Q: What are the target and the starting design, and how do they sit together?

A: The target is a Crp/Fnr family transcriptional regulator from Dyella, possibly just one domain of it: MEPTSSMLGEIRATRELQIRTVIEQAPWFEGGRPETLAALLDHATARQLRRGDSLSRSGERIQQLTLIIDGVLEVSFTARSGRRHITGYAVQGELFNLVPFMDGQGAGRDTVALTDTLILQLSRPLVTTLMAEDPALSAGITLLLCQRSRHTYDALTDTALLSLRQRLVRMLLHLGSQVGRPRADGIHLLPKMSQTQLAEYVGGSRTKINQELKQLEQEEIIKVAYSKIVIRDEARLMAIAIDR

The starting binder is a 125-residue nanobody: QVQLVESGGGSVQAGGSLRLSCAASGNTSGIVLIGWFRQGPGKEREGVASINLKFGRTYYTDSVKGRFTISQDNAKNTIYLQMNSLKPEDTAMYFCAGMGRPHSGGGFGYIQFYWGRGTQVTVSS

Structure prediction before any mutation:
Amino acid sequence: MEPTSSMLGEIRATRELQIRTVIEQAPWFEGGRPETLAALLDHATARQLRRGDSLSRSGERIQQLTLIIDGVLEVSFTARSGRRHITGYAVQGELFNLVPFMDGQGAGRDTVALTDTLILQLSRPLVTTLMAEDPALSAGITLLLCQRSRHTYDALTDTALLSLRQRLVRMLLHLGSQVGRPRADGIHLLPKMSQTQLAEYVGGSRTKINQELKQLEQEEIIKVAYSKIVIRDEARLMAIAIDR
Amino acid sequence: QVQLVESGGGSVQAGGSLRLSCAASGNTSGIVLIGWFRQGPGKEREGVASINLKFGRTYYTDSVKGRFTISQDNAKNTIYLQMNSLKPEDTAMYFCAGMGRPHSGGGFGYIQFYWGRGTQVTVSS
Repeated sequence: MEPTSSMLGEIRATRELQIRTVIEQAPWFEGGRPETLAALLDHATARQLRRGDSLSRSGERIQQLTLIIDGVLEVSFTARSGRRHITGYAVQGELFNLVPFMDGQGAGRDTVALTDTLILQLSRPLVTTLMAEDPALSAGITLLLCQRSRHTYDALTDTALLSLRQRLVRMLLHLGSQVGRPRADGIHLLPKMSQTQLAEYVGGSRTKINQELKQLEQEEIIKVAYSKIVIRDEARLMAIAIDR
Repeated sequence: QVQLVESGGGSVQAGGSLRLSCAASGNTSGIVLIGWFRQGPGKEREGVASINLKFGRTYYTDSVKGRFTISQDNAKNTIYLQMNSLKPEDTAMYFCAGMGRPHSGGGFGYIQFYWGRGTQVTVSS
């Protein structure tokens, strides 16, 4: 049954409310003017990505800043050897491709939709104009860049200092927070994660990652079935993540 | 910057009750998980209970299940640990710890952890 004209109007209004809510709650928009919000709603382009659709590829010139309204993007780097490394995920409320958008130097990584994903695409003239007119927006984006810089530096330091077990556990906590679904038996991680993908994410060998996963499962901290991971005991994961 | 402050510790007879509080201040909207940890004399620090602030799911170590309850008061940005039927082996310094929202940072995940200073709980026979 095809939707009526009134039903199409209600769907558009619901999407607009969803987008408005995401922007209003985003930390980078804190203190932003109502006129800035209105301009984003009026001039940005909504785009629906299906699971598996590519958003951007390494080397691609980024013409538009992406805001994730709903869904999950998977971000990866592929070496010339063909080895793939998942660097992380981008979720609701996040500005994505901010760095290559701002500096014009091309995307550094490949990005695909892990789930069906609704994004808002912001043109360079729109973003540039709003940042010039709204000091709170400029400050919010600057602070976001500062926070990202500090987190990247700390992540490099952690790779040098943390054990494989700690890195794996921190990755599990990260995924549970961002893409976890609570169920009666624990927090179910949305993405299926092969041993190869986990090794690529954590930066270790497949054999050692499998050994650590089996140990965590034997301790009943997690459950693993068919590459699906369930976090059974967040408190023990947290204790391992920060143990000295 | 997030700051966690514990209170409510003290001395109690076995079988008694105490309620610990963890007051969070600063940019607390970025905290996704809060846990209670304890360290007894000559022992390693261990997790006691935690709560996922987004989903409300709670977890307890086996030795405290049925006796301890973790809860949150969103209006006061405070997490409580209600400790009933206390035993001498519950004697420890109790710490509140928080896990910050992982920042994706253009695809480089990082997790900030926060610790309180601790509050002493002593359970006498």

Numbering is sequential along each chain, not by an antibody scheme. All structures and effects here come from a prediction model's assessment of the interface, with nothing measured in a lab.

The binder's long CDR3 loop reaches the target's strand at T87 and G88 and the helices carrying H151 and H174. Binder L33, F37 and W115 cover a hydrophobic helical patch around target M238 and I242, while CDR2 meets target P182 and E234.

Q: The first round changes the binder with R57->I and F113->V. What happens?

A: R57, in CDR2, hydrogen-bonds to the backbone of target R183 and A184. F113, in CDR3, rests against target R170, M238, A241 and I242. Computed binding stays about level, so the starting design remains the current lead. The binder settles differently, with I57 against target P182 and I187, and V113 keeping only I242. New contacts may offset the lost ones.

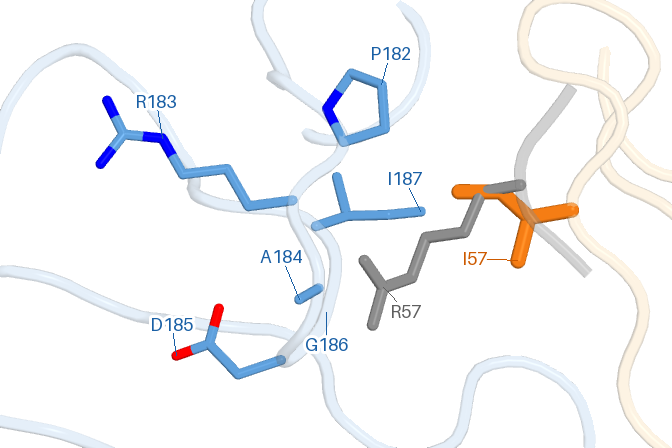
R57->I near target P182, R183, A184 and I187, with the old side chain gray, the new one orange and target residues blue. In every panel, a dashed line is a polar contact in that particular model; the text goes by what most predictions agree on, which may be fewer bonds.

Q: What about N52->Y with F55->M?

A: Both are in CDR2, where N52 hydrogen-bonds to target E234 and F55 leans on target P182. The pair is predicted to bind worse and is dropped. Y52 keeps the bond and adds target I187, and M55 still meets P182, but binder R57 and Y59 lose contacts. A bulkier residue 52 may disturb its neighbors, though neither change is tested alone.

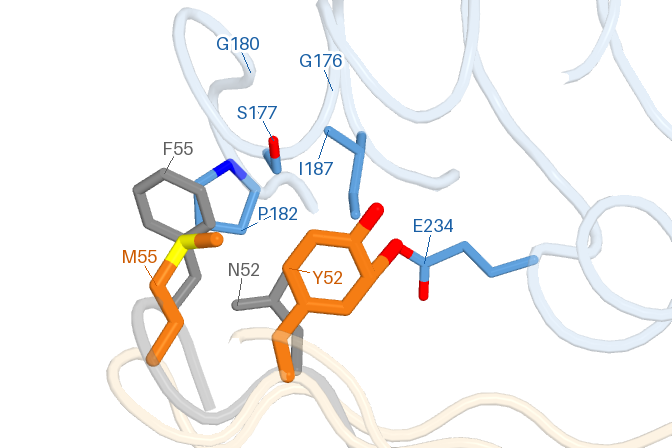
N52->Y and F55->M beside target P182, I187 and E234.

Q: And F55->L with Y59->H?

A: F55 touches target P182, and Y59, also in CDR2, lies along target R232, D233 and E234. The predicted effect is neutral, and neither is kept. L55 holds on to P182, while H59 meets only D233. This suggests that position 55 needs no aromatic ring and that some of Y59's contacts are dispensable.

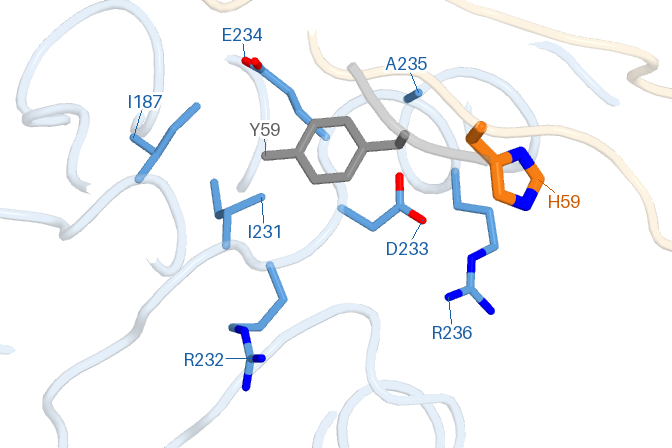
Y59->H next to target R232, D233 and E234.

Q: What does G107->N do?

A: This CDR3 glycine hydrogen-bonds through its backbone to target T87 and G88. With asparagine, the design is predicted to bind better and becomes the current lead. N107 bonds to target R109, and binder G106 takes over the backbone pairing with G88. The loop probably benefits from rearranging to gain a polar side-chain contact while still holding the strand.

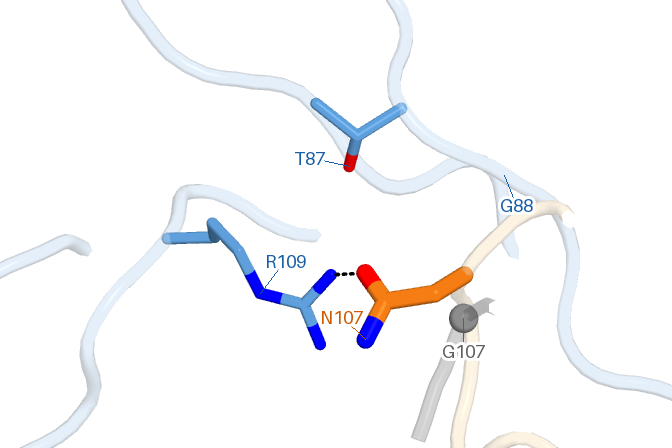
G107->N with target T87, G88 and R109.

Q: How do V32->Q, G35->R, F108->S and G109->Q fare together?

A: In CDR1, V32 and G35 only graze target S177 and M238, respectively. In CDR3, G109 brushes target H174, and F108 now fills a pocket formed by target I86 through Y89, M171, L175 and Y201. Computed binding goes down sharply, and the set is discarded.

The binder repositions. Q32 meets target S177, R35 meets A235 and M238, and Q109 reaches Y201, but S108 offers only a backbone bond to H174. Losing the ring from a largely hydrophobic pocket is a plausible cause, though the other changes may contribute.

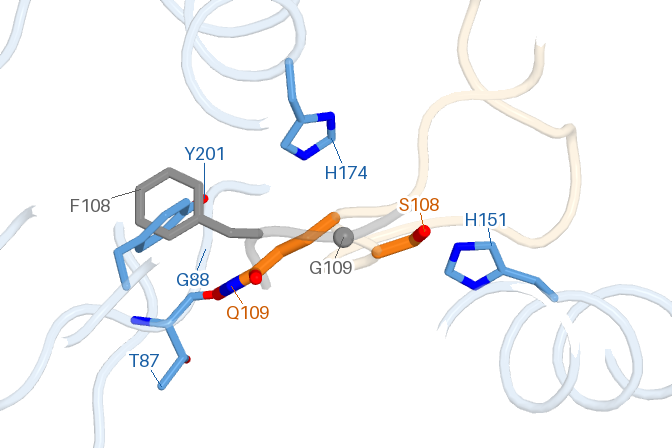
F108->S and G109->Q near target T87, H174 and Y201, with the old binder overlaid on the new pose.

Q: What comes of N52->R, M99->I, F108->V and F113->L?

A: N52 bonds to target E234, and M99, in CDR3, touches target L173. F108 occupies its pocket, and F113 spans target R170, M238, A241 and I242. By the model, this variant is less likely to bind, so the current lead stands.

R52 forms a salt bridge with E234 and I99 adds target M238, but L113 keeps only R170 and I242. V108 no longer reaches target Y89 or L175, among others. An underfilled pocket could outweigh the salt bridge, although no single change can be blamed.

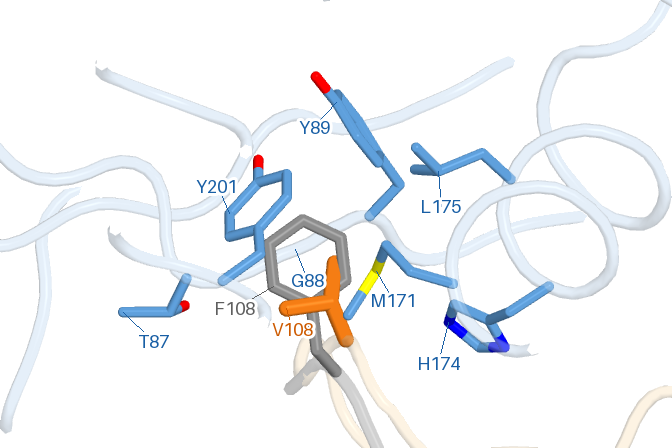
F108->V among target T87, Y89, M171, L175 and Y201.

Q: What about G106->S alone?

A: G106, in CDR3, makes backbone hydrogen bonds to target G88 and R109. The predicted effect is positive, and this becomes the current lead. S106 bonds to target H151 instead, while binder S104 gains contacts with target A90 and E94. Serine is less flexible than glycine and may favor a better-fitting loop shape.

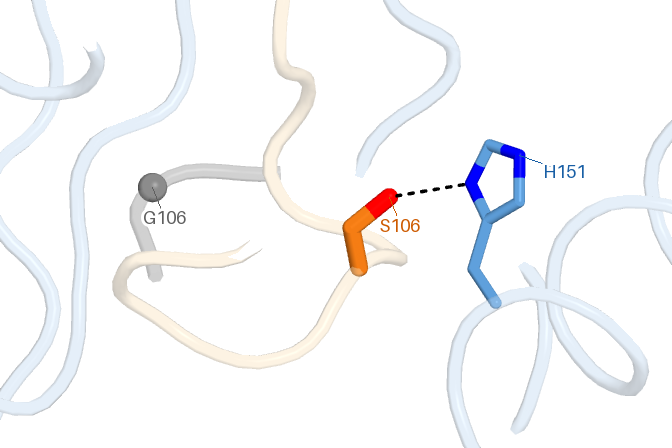
G106->S beside target H151, with the old binder overlaid on the new pose.

Q: What happens with S29->Y and R57->I?

A: S29, in CDR1, scarcely reaches target Q25, and R57 bonds to the backbone of target R183. Computed binding goes up, and both changes carry forward. Y29 lies against target Q25 and P27, and I57 against target I187. Binder N107 now bonds to the backbone of target T152, while S106 loses its bond to H151. Aromatic rings pair well with proline, so the extra surface covered by Y29 may help, but its share is not isolated.

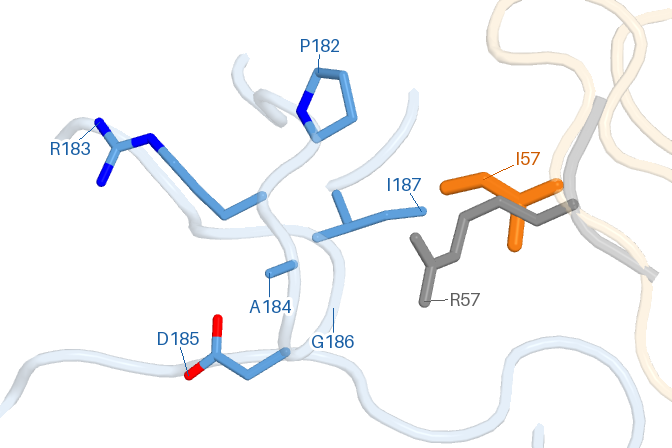
R57->I near target R183 and I187.

Q: And G105->S?

A: G105, in CDR3, makes only glancing contact with target T87 and R109. Predicted binding is essentially unchanged, so the glycine stays. The serine finds no consistent partner on the target, which probably explains the lack of effect.

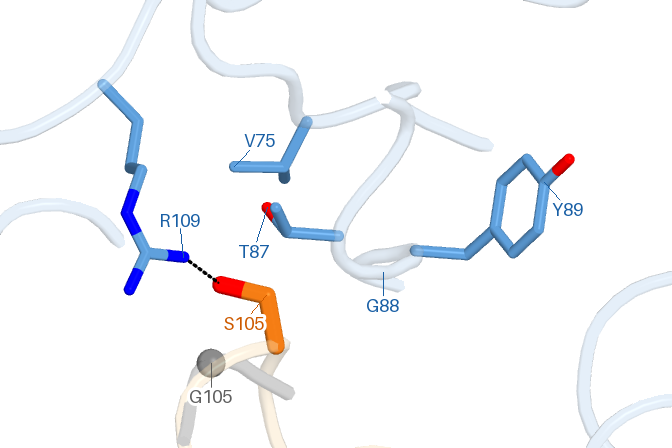
G105->S near target T87 and R109.

Q: How does I111->Y turn out?

A: I111, in CDR3, nestles against target R170, L173 and H174 on one helix. The variant is predicted to bind far worse and is rejected. Y111 keeps R170 and H174 but loses L173, and binder P102, S104 and N107 lose contacts too. A long ring with a polar tip probably fits this spot poorly and displaces the loop.

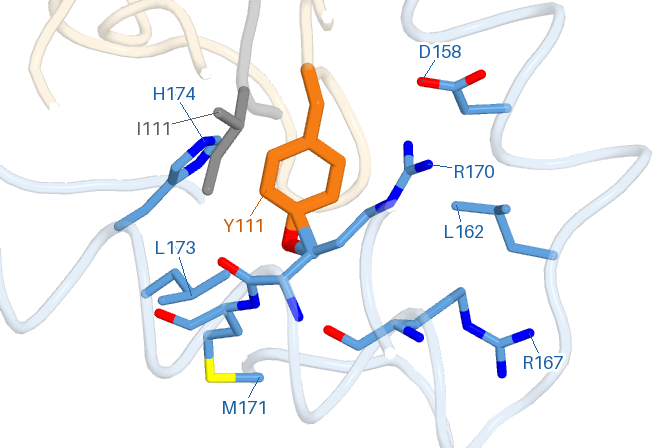
I111->Y against target R170, L173 and H174.

Q: What follows from G98->A, R101->V, G105->S and F113->V?

A: All are in CDR3. G98 skims target M238, R101 has no regular partner, G105 skims target T87 and R109, and F113 covers the patch around target M238 and I242. The model rates the combination more likely to bind, making it the current lead.

A98 remains at the fringe of M238, and V113 keeps only I242. V101 now contacts target H174 and S177, while S105 touches target A90 and hydrogen-bonds to E94. These new contacts may explain the gain. Since G105->S was neutral alone, any benefit from it seems to depend on the accompanying changes.

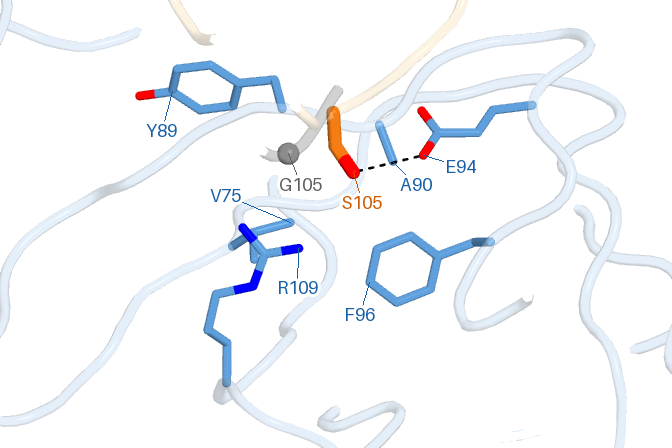
G105->S beside target A90 and E94.

Q: What about A97->H with S104->G?

A: A97, at the base of CDR3, lightly touches target M238 and I242. S104 is now only loosely near target E94, R148 and Q178. Computed binding holds about steady, and the pair is not adopted. H97 stays peripheral. G104 makes a backbone bond to E94 as binder S105 loses its own, which looks like an even trade.

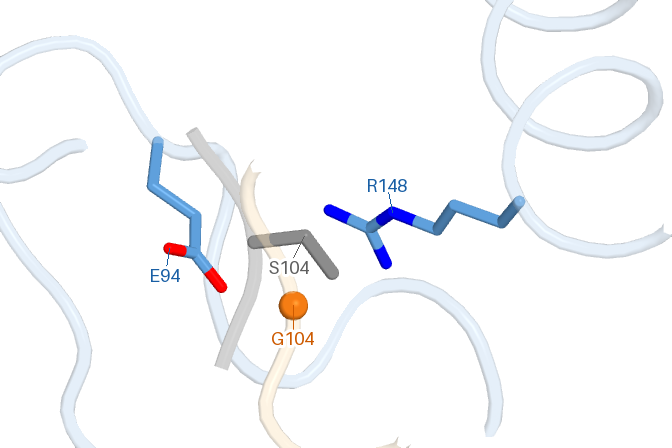
S104->G near target E94 and R148.

Q: Does I34->V matter?

A: I34, in CDR1, has only marginal contact with target M238. The model predicts no real difference, so isoleucine stays. Valine is just as marginal, and trimming one carbon here probably leaves the interface undisturbed.

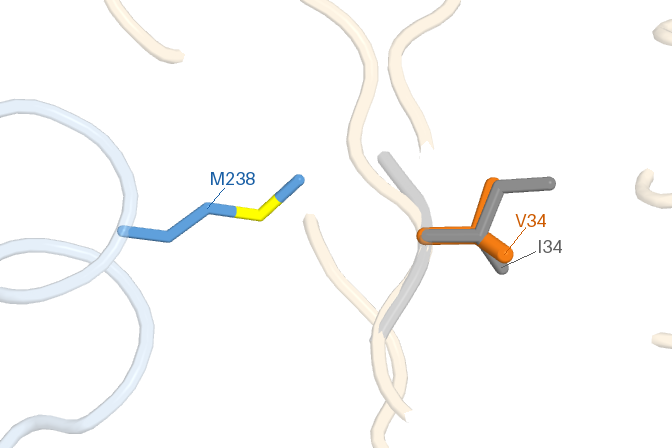
I34->V near target M238.

Q: What does F108->G do?

A: F108 sits among target T87, G88, Y89, M171, H174, L175 and Y201. The predicted effect is negative, and phenylalanine is retained. Glycine hardly reaches the pocket walls, and binder I111 loses target H174. This change isolates position 108, supporting the inference that an unfilled pocket also hurt the serine and valine variants.

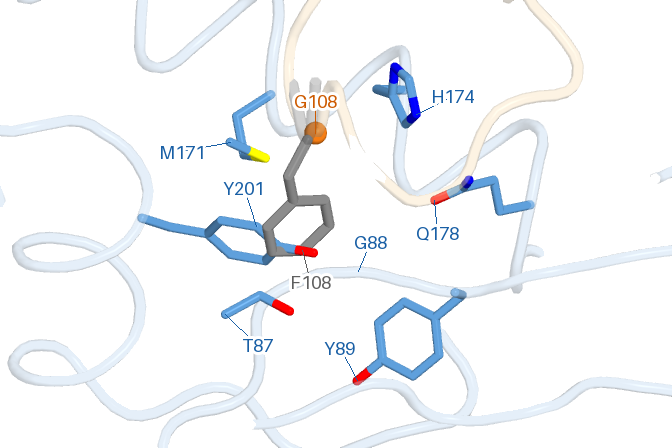
F108->G among target T87, Y89, M171, H174 and Y201.

Q: And P102->K, S105->T, Y110->V and I111->V?

A: In CDR3, P102 touches target H151, and S105 engages target A90 and E94. Y110 lies along target H151, D154 and A155, hydrogen-bonding to D154 and, through its backbone, to H174. I111 meets target R170, L173 and H174. Computed binding falls a long way, and none is kept.

K102 still touches H151, and T105 trades E94 for target F96 and R109. V110 loses H151 and the hydrogen bonds, while V111 keeps only R170. Thinner coverage of both helices is a likely cause, though the individual effects cannot be separated.

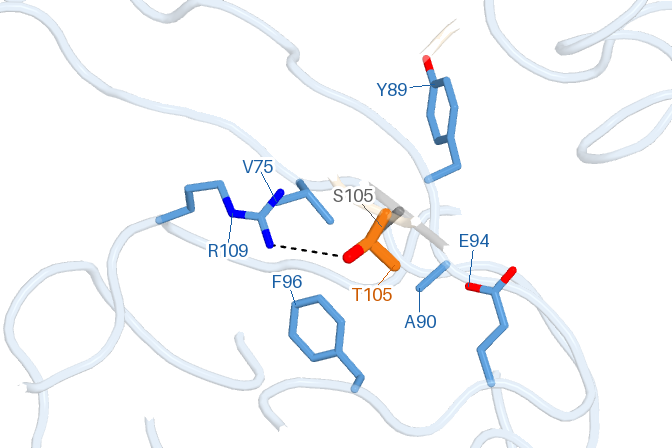
S105->T near target A90, E94, F96 and R109.

Q: How does A98->F fare?

A: A98 sits at the edge of target M238. With phenylalanine, the design is predicted to bind worse, so alanine stays. The ring gains no real contact with M238. Elsewhere, a few contacts appear, but binder Y29 loses target Q25 and A26, and Y59 loses a bond to target E234. Bulk at the loop's base may distort the binder, though the local contacts do not explain the drop.

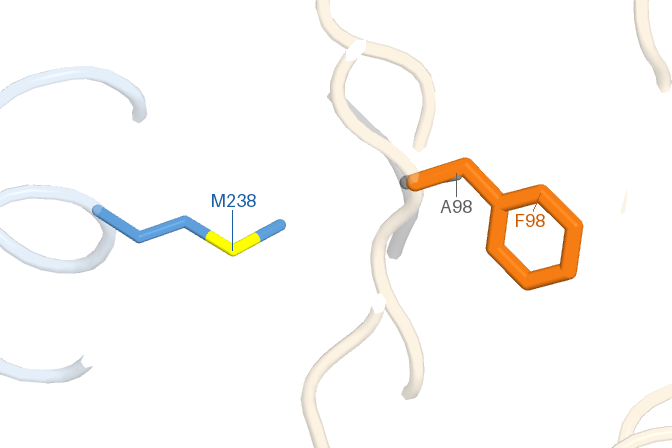
A98->F near target M238.

Q: Which design comes out best overall?

A: The one carrying S29->Y, R57->I, G98->A, R101->V, G105->S, G106->S, G107->N and F113->V. It is predicted to bind far better than the starting design, with a confidently modelled interface.

Its sequence is: QVQLVESGGGSVQAGGSLRLSCAASGNTYGIVLIGWFRQGPGKEREGVASINLKFGITYYTDSVKGRFTISQDNAKNTIYLQMNSLKPEDTAMYFCAAMGVPHSSSNFGYIQVYWGRGTQVTVSS

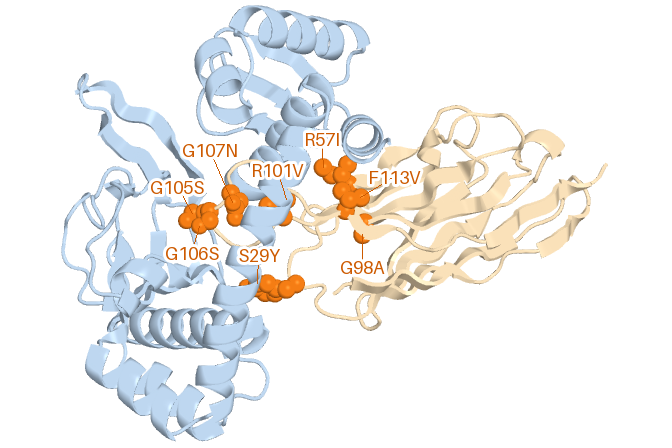
The whole final complex, with the target pale blue, the binder pale orange and side chains that differ from the start as orange spheres.

Q: What does this target want from a binder?

A: The predictions favor a CDR3 anchored by a large hydrophobic residue, F108, in the pocket by target Y89, M171, L175 and Y201. They also favor isoleucine at binder 111 against target L173 and H174. Small polar residues suit binder 106 and 107, where serine and asparagine each helped alone.

Other features of the best design have less direct support. Binder Y110 lies along the target's H151 helix, V101 meets target H174, S105 bonds to target E94, and Y29 covers target P27. Binder L33, F37, V113 and W115 give hydrophobic cover to target M238 and I242. Binder F55 and I57 do the same around target P182 and I187, while N52 bonds to target E234.

The predictions argue against shrinking binder 108, putting tyrosine at 111 or placing a bulky ring at 98. Less certainly, they disfavor enlarging 52 or trimming 110 and 111 to valine, since those changes came only in combinations.